# Editing a minibinder against the protease Prp

The target is the ribosomal processing cysteine protease Prp from Natranaerobius.

Target sequence: MIQVEVYRKKGKICGFKVEGHADYAREGEDIVCAAISALSLTGVFASEKLCNLSKQITQPEEGLLSLEMPTGLDEQQQQTYEIILETVIIGIYETAKNYPDYINIEDEGGEYSWN

Starting binder, 74 residues: MSRFQERMLRFARNAVNGDPRDALAAFRLARQALRAMLERGNFSPEIREVIEEMIRALDALIPPLEEEVRRLDQ

In silico complex, binder last:
Amino acid sequence: MIQVEVYRKKGKICGFKVEGHADYAREGEDIVCAAISALSLTGVFASEKLCNLSKQITQPEEGLLSLEMPTGLDEQQQQTYEIILETVIIGIYETAKNYPDYINIEDEGGEYSWN
Amino acid sequence: MSRFQERMLRFARNAVNGDPRDALAAFRLARQALRAMLERGNFSPEIREVIEEMIRALDALIPPLEEEVRRLDQ
Repeated sequence: MIQVEVYRKKGKICGFKVEGHADYAREGEDIVCAAISALSLTGVFASEKLCNLSKQITQPEEGLLSLEMPTGLDEQQQQTYEIILETVIIGIYETAKNYPDYINIEDEGGEYSWN
Repeated sequence: MSRFQERMLRFARNAVNGDPRDALAAFRLARQALRAMLERGNFSPEIREVIEEMIRALDALIPPLEEEVRRLDQ
């Protein structure tokens, strides 16, 4: 089971964490985990391009991926980074629709409006 | 191959234990999810721009990986 945990402060997303299980995987679970990683990393690429961020984003540890809002951002950079984090989380929800037995998402304040 | 492409290929291959066929399948799943989001059409212009940028990144990654897979299938 892939576990996704979304972090929010006062309703605004500030990060998320993805953990894969080292269990015997169901058919295609490792591919789904890699797809979530690809969504997260393309989100990192978008942050570098759209937020003019330096390359301060570190590689995730083995079996663990997390993205957290960097410190030192100005207000516009923070707003753009929030949008990128939300977009990645929405992409993970979209992936989960096709693999509901593979992905569990914990998002406490977190019904994002799809409208 | 850009530095972004190298980072993405390395990370995705590690996630699937180095199998390029599984990495390709993973990138295609991610792109499919993003394309499905665009088809729904309910996002702000800011979110839509991010989706499109993420799709462009995957569109740059998939053809070199497809070529690598073709070479392995000789």

All structures and binding changes here come from a computational model judging predicted interfaces, and none is measured.

## Step 1: F43Y

Would F43Y make the binder better? Probably, yes: predicted binding improves. In a binder loop, Phe43 lies against the target's Ile90 and Trp114, while Tyr43 keeps only Ile90. Tyrosine adds a hydroxyl that may suit a partly exposed site, but the contacts do not explain the gain. This variant becomes the working design.

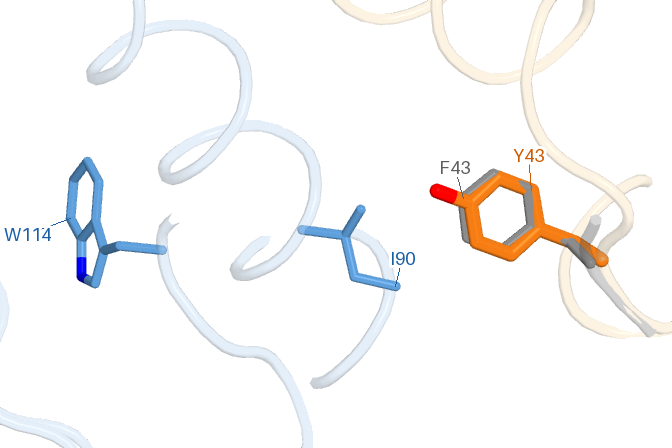
F43Y beside target Ile90 and Trp114, with the old side chain gray, the new one orange and target residues blue. The close-ups each come from a single predicted structure, whose polar contacts are dashed; the text counts only contacts that most of the models share.

## Step 2: F4E, A15T and A57I

Should the F4E, A15T, A57I variant bind worse than the working design? No, it is predicted to bind better. In the binder's first helix, Glu4 trades phenylalanine's contact with target Phe45 for a salt bridge to Lys55, though it sits near the like-charged Glu48. Position 15 shifts from target Ala34 to Ser37. In the third helix, Ile57 extends alanine's contact with target Thr42 to Phe45 and Ala46, plausibly filling nonpolar space. Binder Asn14 also gains a hydrogen bond to target Glu62. No single edit can take the credit, and all three carry forward.

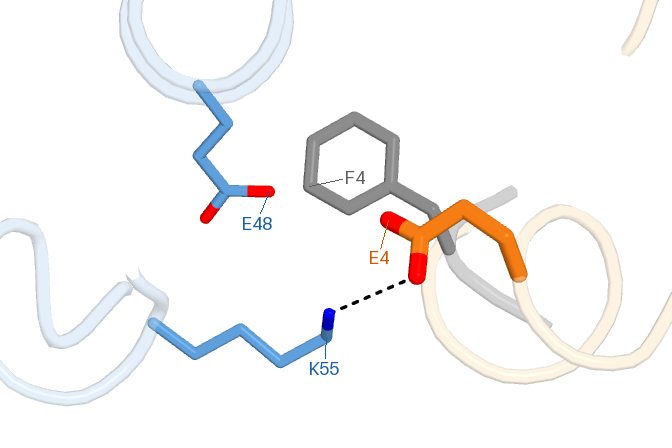
F4E near target Glu48 and Lys55, with the old binder laid onto the new pose.

## Step 3: E4A, A30G and R40A

Is the E4A, A30G, R40A variant predicted to be the better binder? No, it comes out far worse. The binder loses salt bridges from Glu4 to target Lys55 and from Arg40 to target Glu94. In its second helix, Ala30 rests on target Ala38 and Leu39, whereas glycine only grazes Leu39 and may loosen the helix. Any of these could matter, and the edits are dropped.

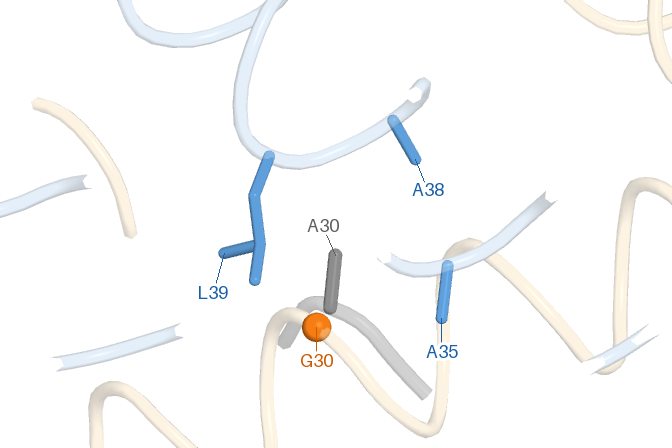
A30G beside target Ala35, Ala38 and Leu39.

## Step 4: L29Y

Would L29Y improve the binder? Probably not; predicted binding is far worse. Leu29, in the binder's second helix, touches target Ile31 and Ala35. Tyrosine gives up Ile31, reaches Thr95 and forms a hydrogen bond with Asn98. The ring may fit less well than leucine, and the new bond evidently does not compensate. Leucine stays.

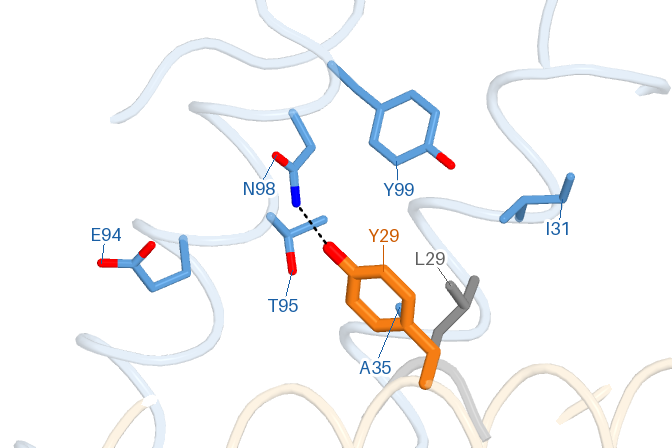
L29Y among target Ile31, Ala35, Thr95 and Asn98.

## Step 5: F11T, F27N and L58V

Is binding expected to suffer with F11T, F27N and L58V? No, it is predicted to stay about the same. Binder Thr11 keeps phenylalanine's contacts with target Leu41 and Phe45 but loses Pro60 and Glu61. Binder Asn27 loses target Leu41 and only brushes Ala38, and binder Val58 hardly reaches target Thr42. The thinner contacts do not explain the tolerance. The working design is unchanged.

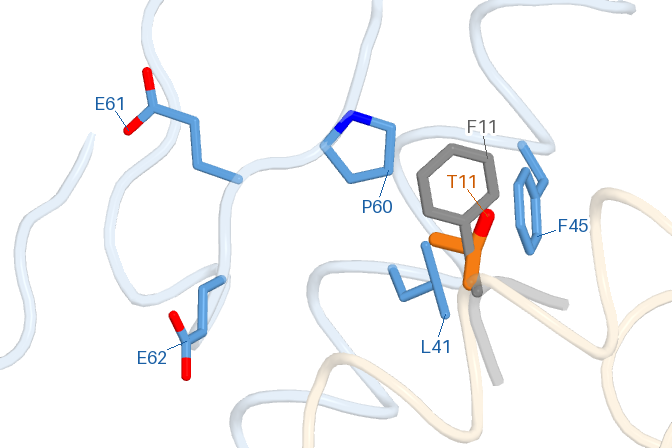
F11T near target Leu41, Phe45, Pro60 and Glu61.

## Step 6: E4F, R28L and Y43F

Do E4F, R28L and Y43F give the better predicted binder? No, a far worse one. Binder Phe4 returns to target Phe45 and gives up the Lys55 salt bridge. Position 28 makes no lasting target contact as either residue, and Phe43 touches target Ile90 just as tyrosine does. Undoing step 1 probably contributes, but the other edits may too. None is kept.

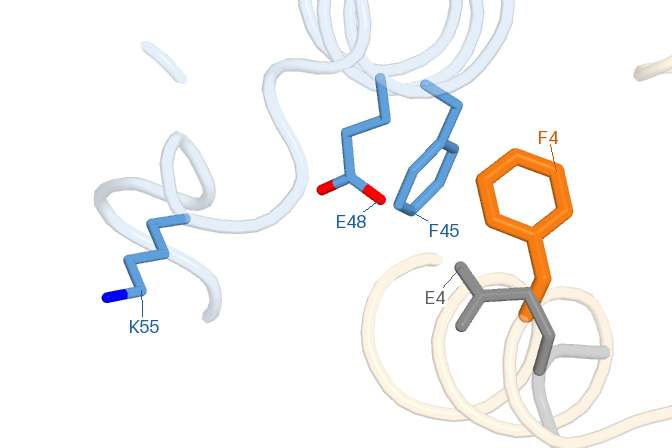
E4F near target Phe45, Glu48 and Lys55.

## Step 7: R7Y, A30P and Y43F

Would R7Y, A30P and Y43F help? Probably not; the prediction is worse. In the binder's first helix, Tyr7 exchanges arginine's salt bridge with target Glu48 for contacts with the target's Leu41, Ile57 and Pro60. Binder Pro30 touches target Ala35 and Leu39, but proline lacks the backbone hydrogen a helix needs. With Y43F also present, the cause cannot be singled out, and the edits are dropped.

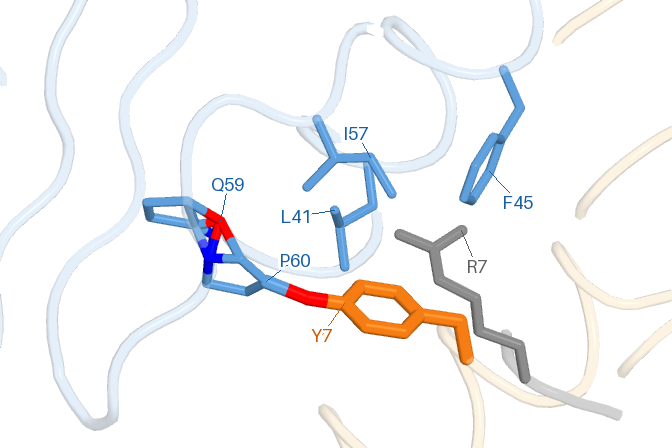
R7Y near target Leu41, Ile57 and Pro60, with the old binder laid onto the new pose.

## Step 8: L34F

Should the L34F variant bind worse than the working design? No, about the same in the model. In the binder's second helix, phenylalanine keeps leucine's contact with target Leu39 and adds Thr87. There seems to be room for a ring but little reward for it, so the working design stands.

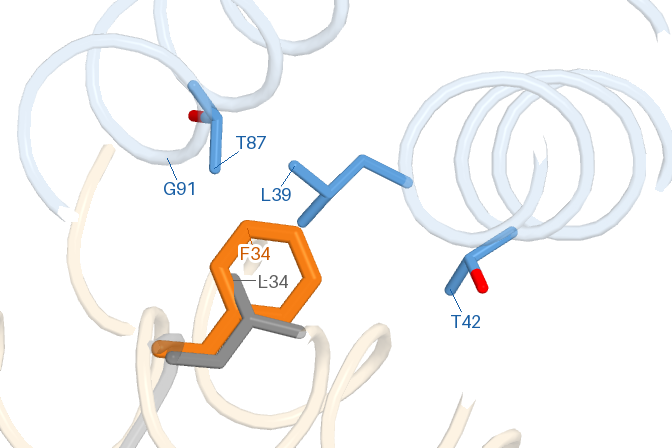
L34F beside target Leu39 and Thr87.

## Step 9: N14S and V50L

Is the N14S, V50L variant predicted to bind better? No, far worse. Binder Ser14 loses asparagine's hydrogen bond to target Glu62, though that bond also vanishes in steps 5 and 8 at no evident cost. In the binder's third helix, Leu50 touches the same target residues as valine: Ile83, Ile84 and Thr87. Crowding by the longer side chain is possible, but the contacts do not show it. Neither edit is kept.

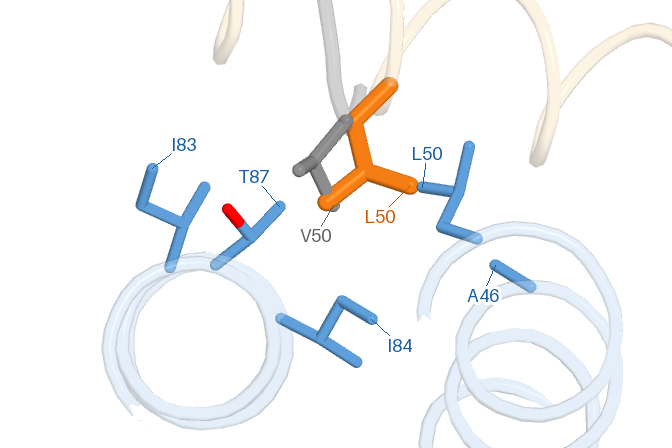
V50L against target Ile83, Ile84 and Thr87.

## Step 10: E46R

Would E46R make the binder better? Probably not; predicted binding looks unchanged. Early in the binder's third helix, Glu46 leans on target Ile83, while arginine forms a hydrogen bond with Thr80 instead. Neither makes a salt bridge, which may be why reversing the charge matters little. Glutamate stays.

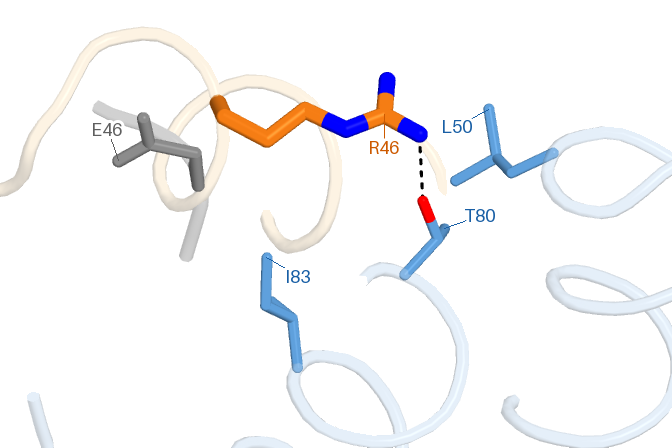
E46R near target Thr80 and Ile83.

## Step 11: M54A

Is M54A expected to weaken binding? Yes, the prediction is far worse. From the binder's third helix, Met54 reaches target Thr42, Gly43 and Val88, while alanine touches only Thr42. Glycine has no side chain, so the target likely offers a hollow here that flexible, nonpolar methionine fills and alanine leaves empty. Methionine stays.

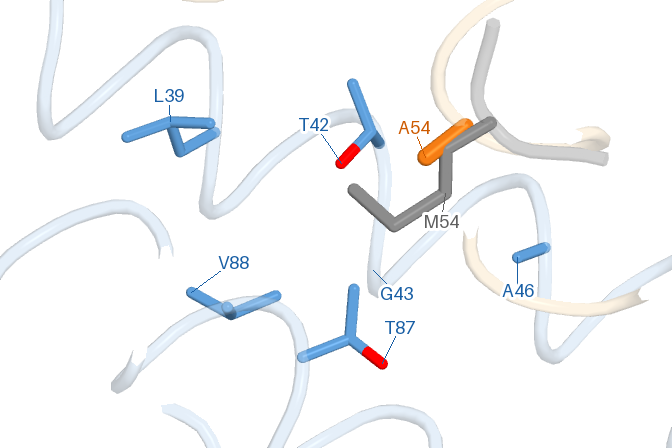
M54A facing target Thr42, Gly43 and Val88.

## Step 12: A26L, F27Y and M54E

Do A26L, F27Y and M54E make the better predicted binder? No, a far worse one, and the model cannot place it reliably on the target. Before the edits, binder Ala26 touches target Ala34, and binder Phe27 touches target Ala38 and Leu41. Burying a charge in place of binder Met54 is a plausible cause, though added bulk at the other two positions could contribute. All three are dropped.

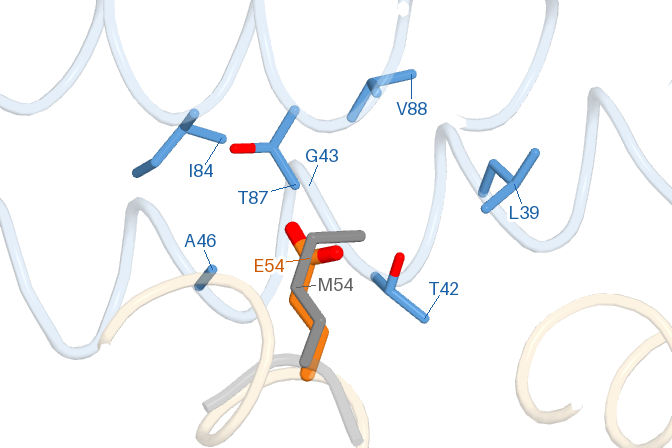
M54E with target Thr42, Gly43 and Val88.

## Step 13: V16A and E53K

Would V16A and E53K be an improvement? Probably not; the prediction is about the same. In a binder loop, Ala16 retains little of valine's contact with target Ala34. In the third helix, Lys53 loses glutamate's salt bridge with target Lys49 but still touches target Leu50. That bridge seems dispensable, perhaps because water competes for it. The working design stands.

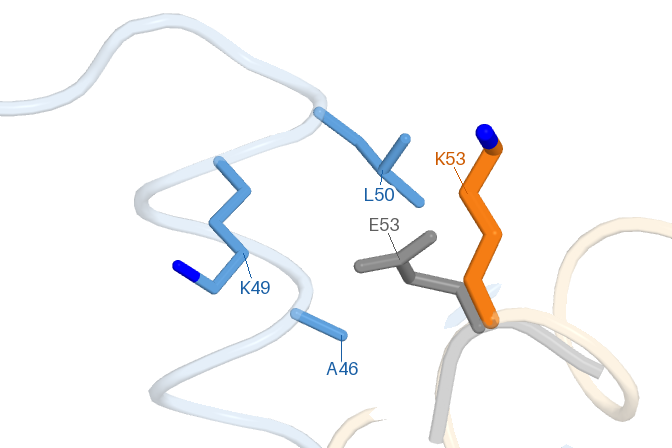
E53K near target Lys49 and Leu50.

## Step 14: A30N

Should the A30N variant bind worse than the working design? Yes, it is predicted to. Binder Asn30 keeps alanine's contact with target Leu39, loses Ala38 and forms a hydrogen bond with the backbone of Ala35. Nearby, binder Leu29 and Leu34 lose contact with target Ala35 and Leu39, respectively. The bond may not repay that disturbed packing, and the edit is dropped.

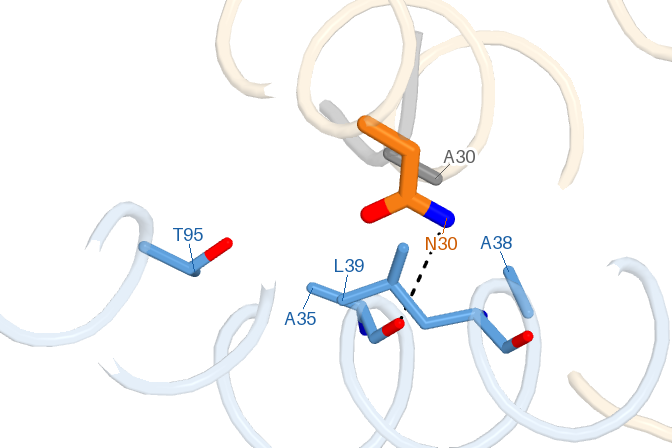
A30N beside target Ala35, Ala38 and Leu39.

## Step 15: A26V, Y43L and I47V

Is the A26V, Y43L, I47V variant the better predicted binder? No, it is far worse. Binder Val26 touches target Ala34 as alanine does, and binder Val47 settles on target Ile83, which isoleucine only brushes. Binder Leu43 loses tyrosine's hold on target Ile90. That loss is a reasonable suspect, but the edits are not separated, and none is kept.

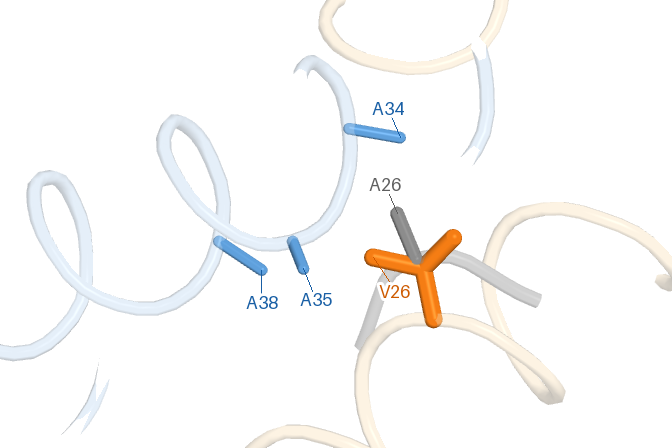
A26V near target Ala34, Ala35 and Ala38.

## Step 16: F27V

Would F27V make the binder better? Probably not; it looks worse in the model. In the binder's second helix, Phe27 covers target Ala38 and Leu41, while valine makes no lasting contact. Lost coverage cannot be the whole explanation, since asparagine here is tolerated alongside other edits in step 5. Phenylalanine stays.

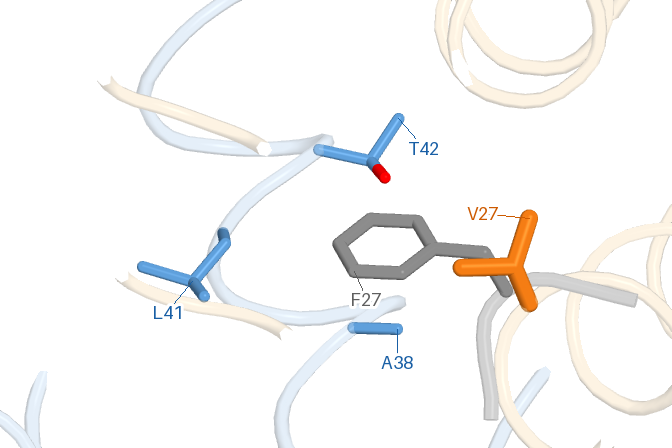
F27V near target Ala38, Leu41 and Thr42.

## Step 17: A30E and L34F

Is binding expected to fall with A30E and L34F? No, it is predicted to improve. Binder Glu30 gives up alanine's contact with target Ala38, keeps Leu39 and forms a hydrogen bond with Thr42. Binder Phe34 again touches target Leu39 and adds Thr87. Because L34F alone changes little, the gain likely depends on glutamate, perhaps helped by the ring. Its length seems to let it lie along the leucine while accepting a bond from the threonine hydroxyl. Both edits join the working design.

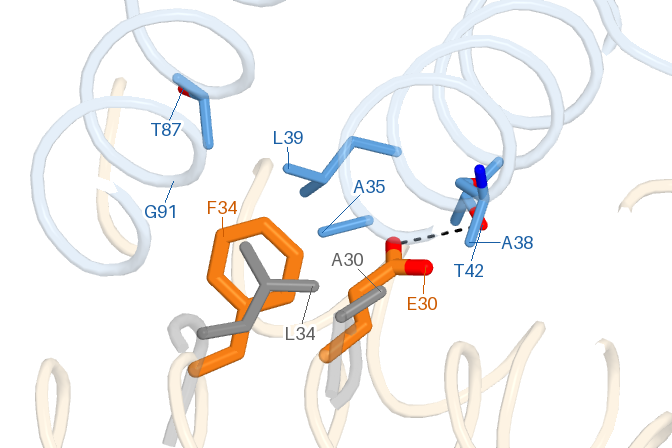
A30E and L34F beside target Leu39, Thr42 and Thr87.

## Step 18: E30R

Is the E30R variant predicted to be the better binder? No, it comes out worse. Binder Arg30 touches target Ala38 and Leu39 and forms a salt bridge with Glu94, but gives up glutamate's bond to Thr42. As with asparagine, a different polar partner seems a poor substitute for that threonine. Glutamate stays.

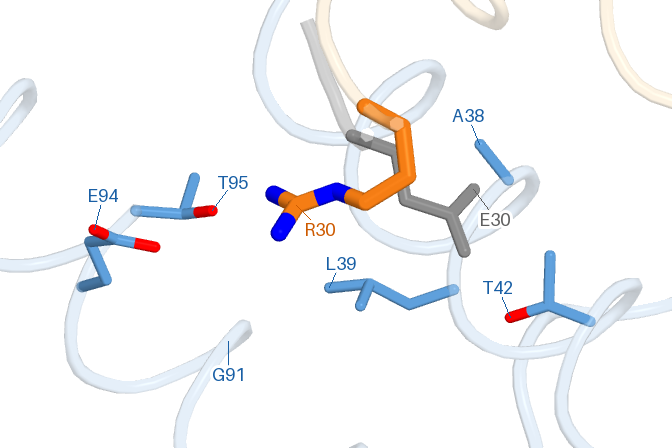
E30R among target Ala38, Leu39, Thr42 and Glu94.

## Step 19: R7G and V50W

Would R7G and V50W help? Probably not; the prediction is far worse, with no dependable binding position. Glycine removes the binder's Arg7 side chain, which pairs with target Glu48. Tryptophan may be too bulky where binder Val50 meets target Ile83, Ile84 and Thr87. Either could be responsible, and both are dropped.

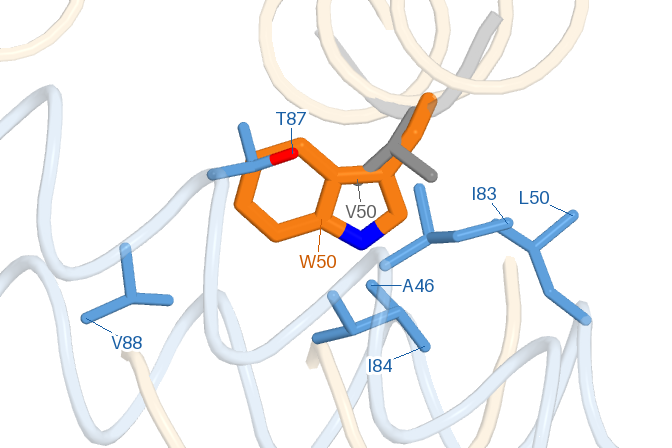
V50W near target Ile83, Ile84 and Thr87, with the variant laid onto the earlier design's pose.

## The resulting design

The best design overall comes from step 17 and carries F4E, A15T, A30E, L34F, F43Y and A57I. It is predicted to bind far better than the starting binder, with a confidently modelled interface.

Final sequence: MSREQERMLRFARNTVNGDPRDALAAFRLERQAFRAMLERGNYSPEIREVIEEMIRILDALIPPLEEEVRRLDQ

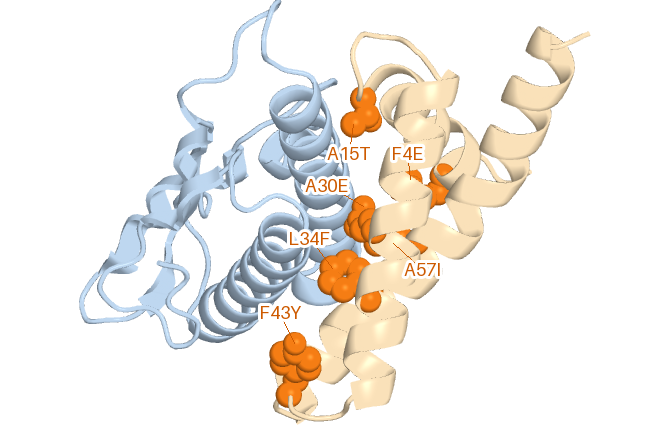
The whole final complex, with the target pale blue, the binder pale orange and side chains that differ from the start as orange spheres.

## What does this target want from a binder?

The predictions favor nonpolar side chains over the target's helical surface around Leu39, Thr42, Phe45, Ala46 and Thr87. The clearest case is binder position 54, where long, flexible methionine far outperforms alanine. Single edits also favor binder Leu29 over tyrosine and Phe27 over valine, while position 34 accepts leucine or phenylalanine.

Two polar groups stand out on the binder: Glu30, bonded to target Thr42, and the hydroxyl-bearing Tyr43 beside target Ile90. Support for the binder's Glu4, Arg7, Thr15, Val50 and Ile57 is weaker, since it comes only from combined edits. Charge at binder positions 46 and 53 appears to matter little.

The predictions argue against shrinking binder position 54 and against asparagine or arginine at 30. Less directly, they discourage a charge at 54, glycine or proline at 30, and extra bulk at 26 or 50. A new hydrogen bond or salt bridge is not enough by itself, since several variants gain one and are still predicted to bind worse.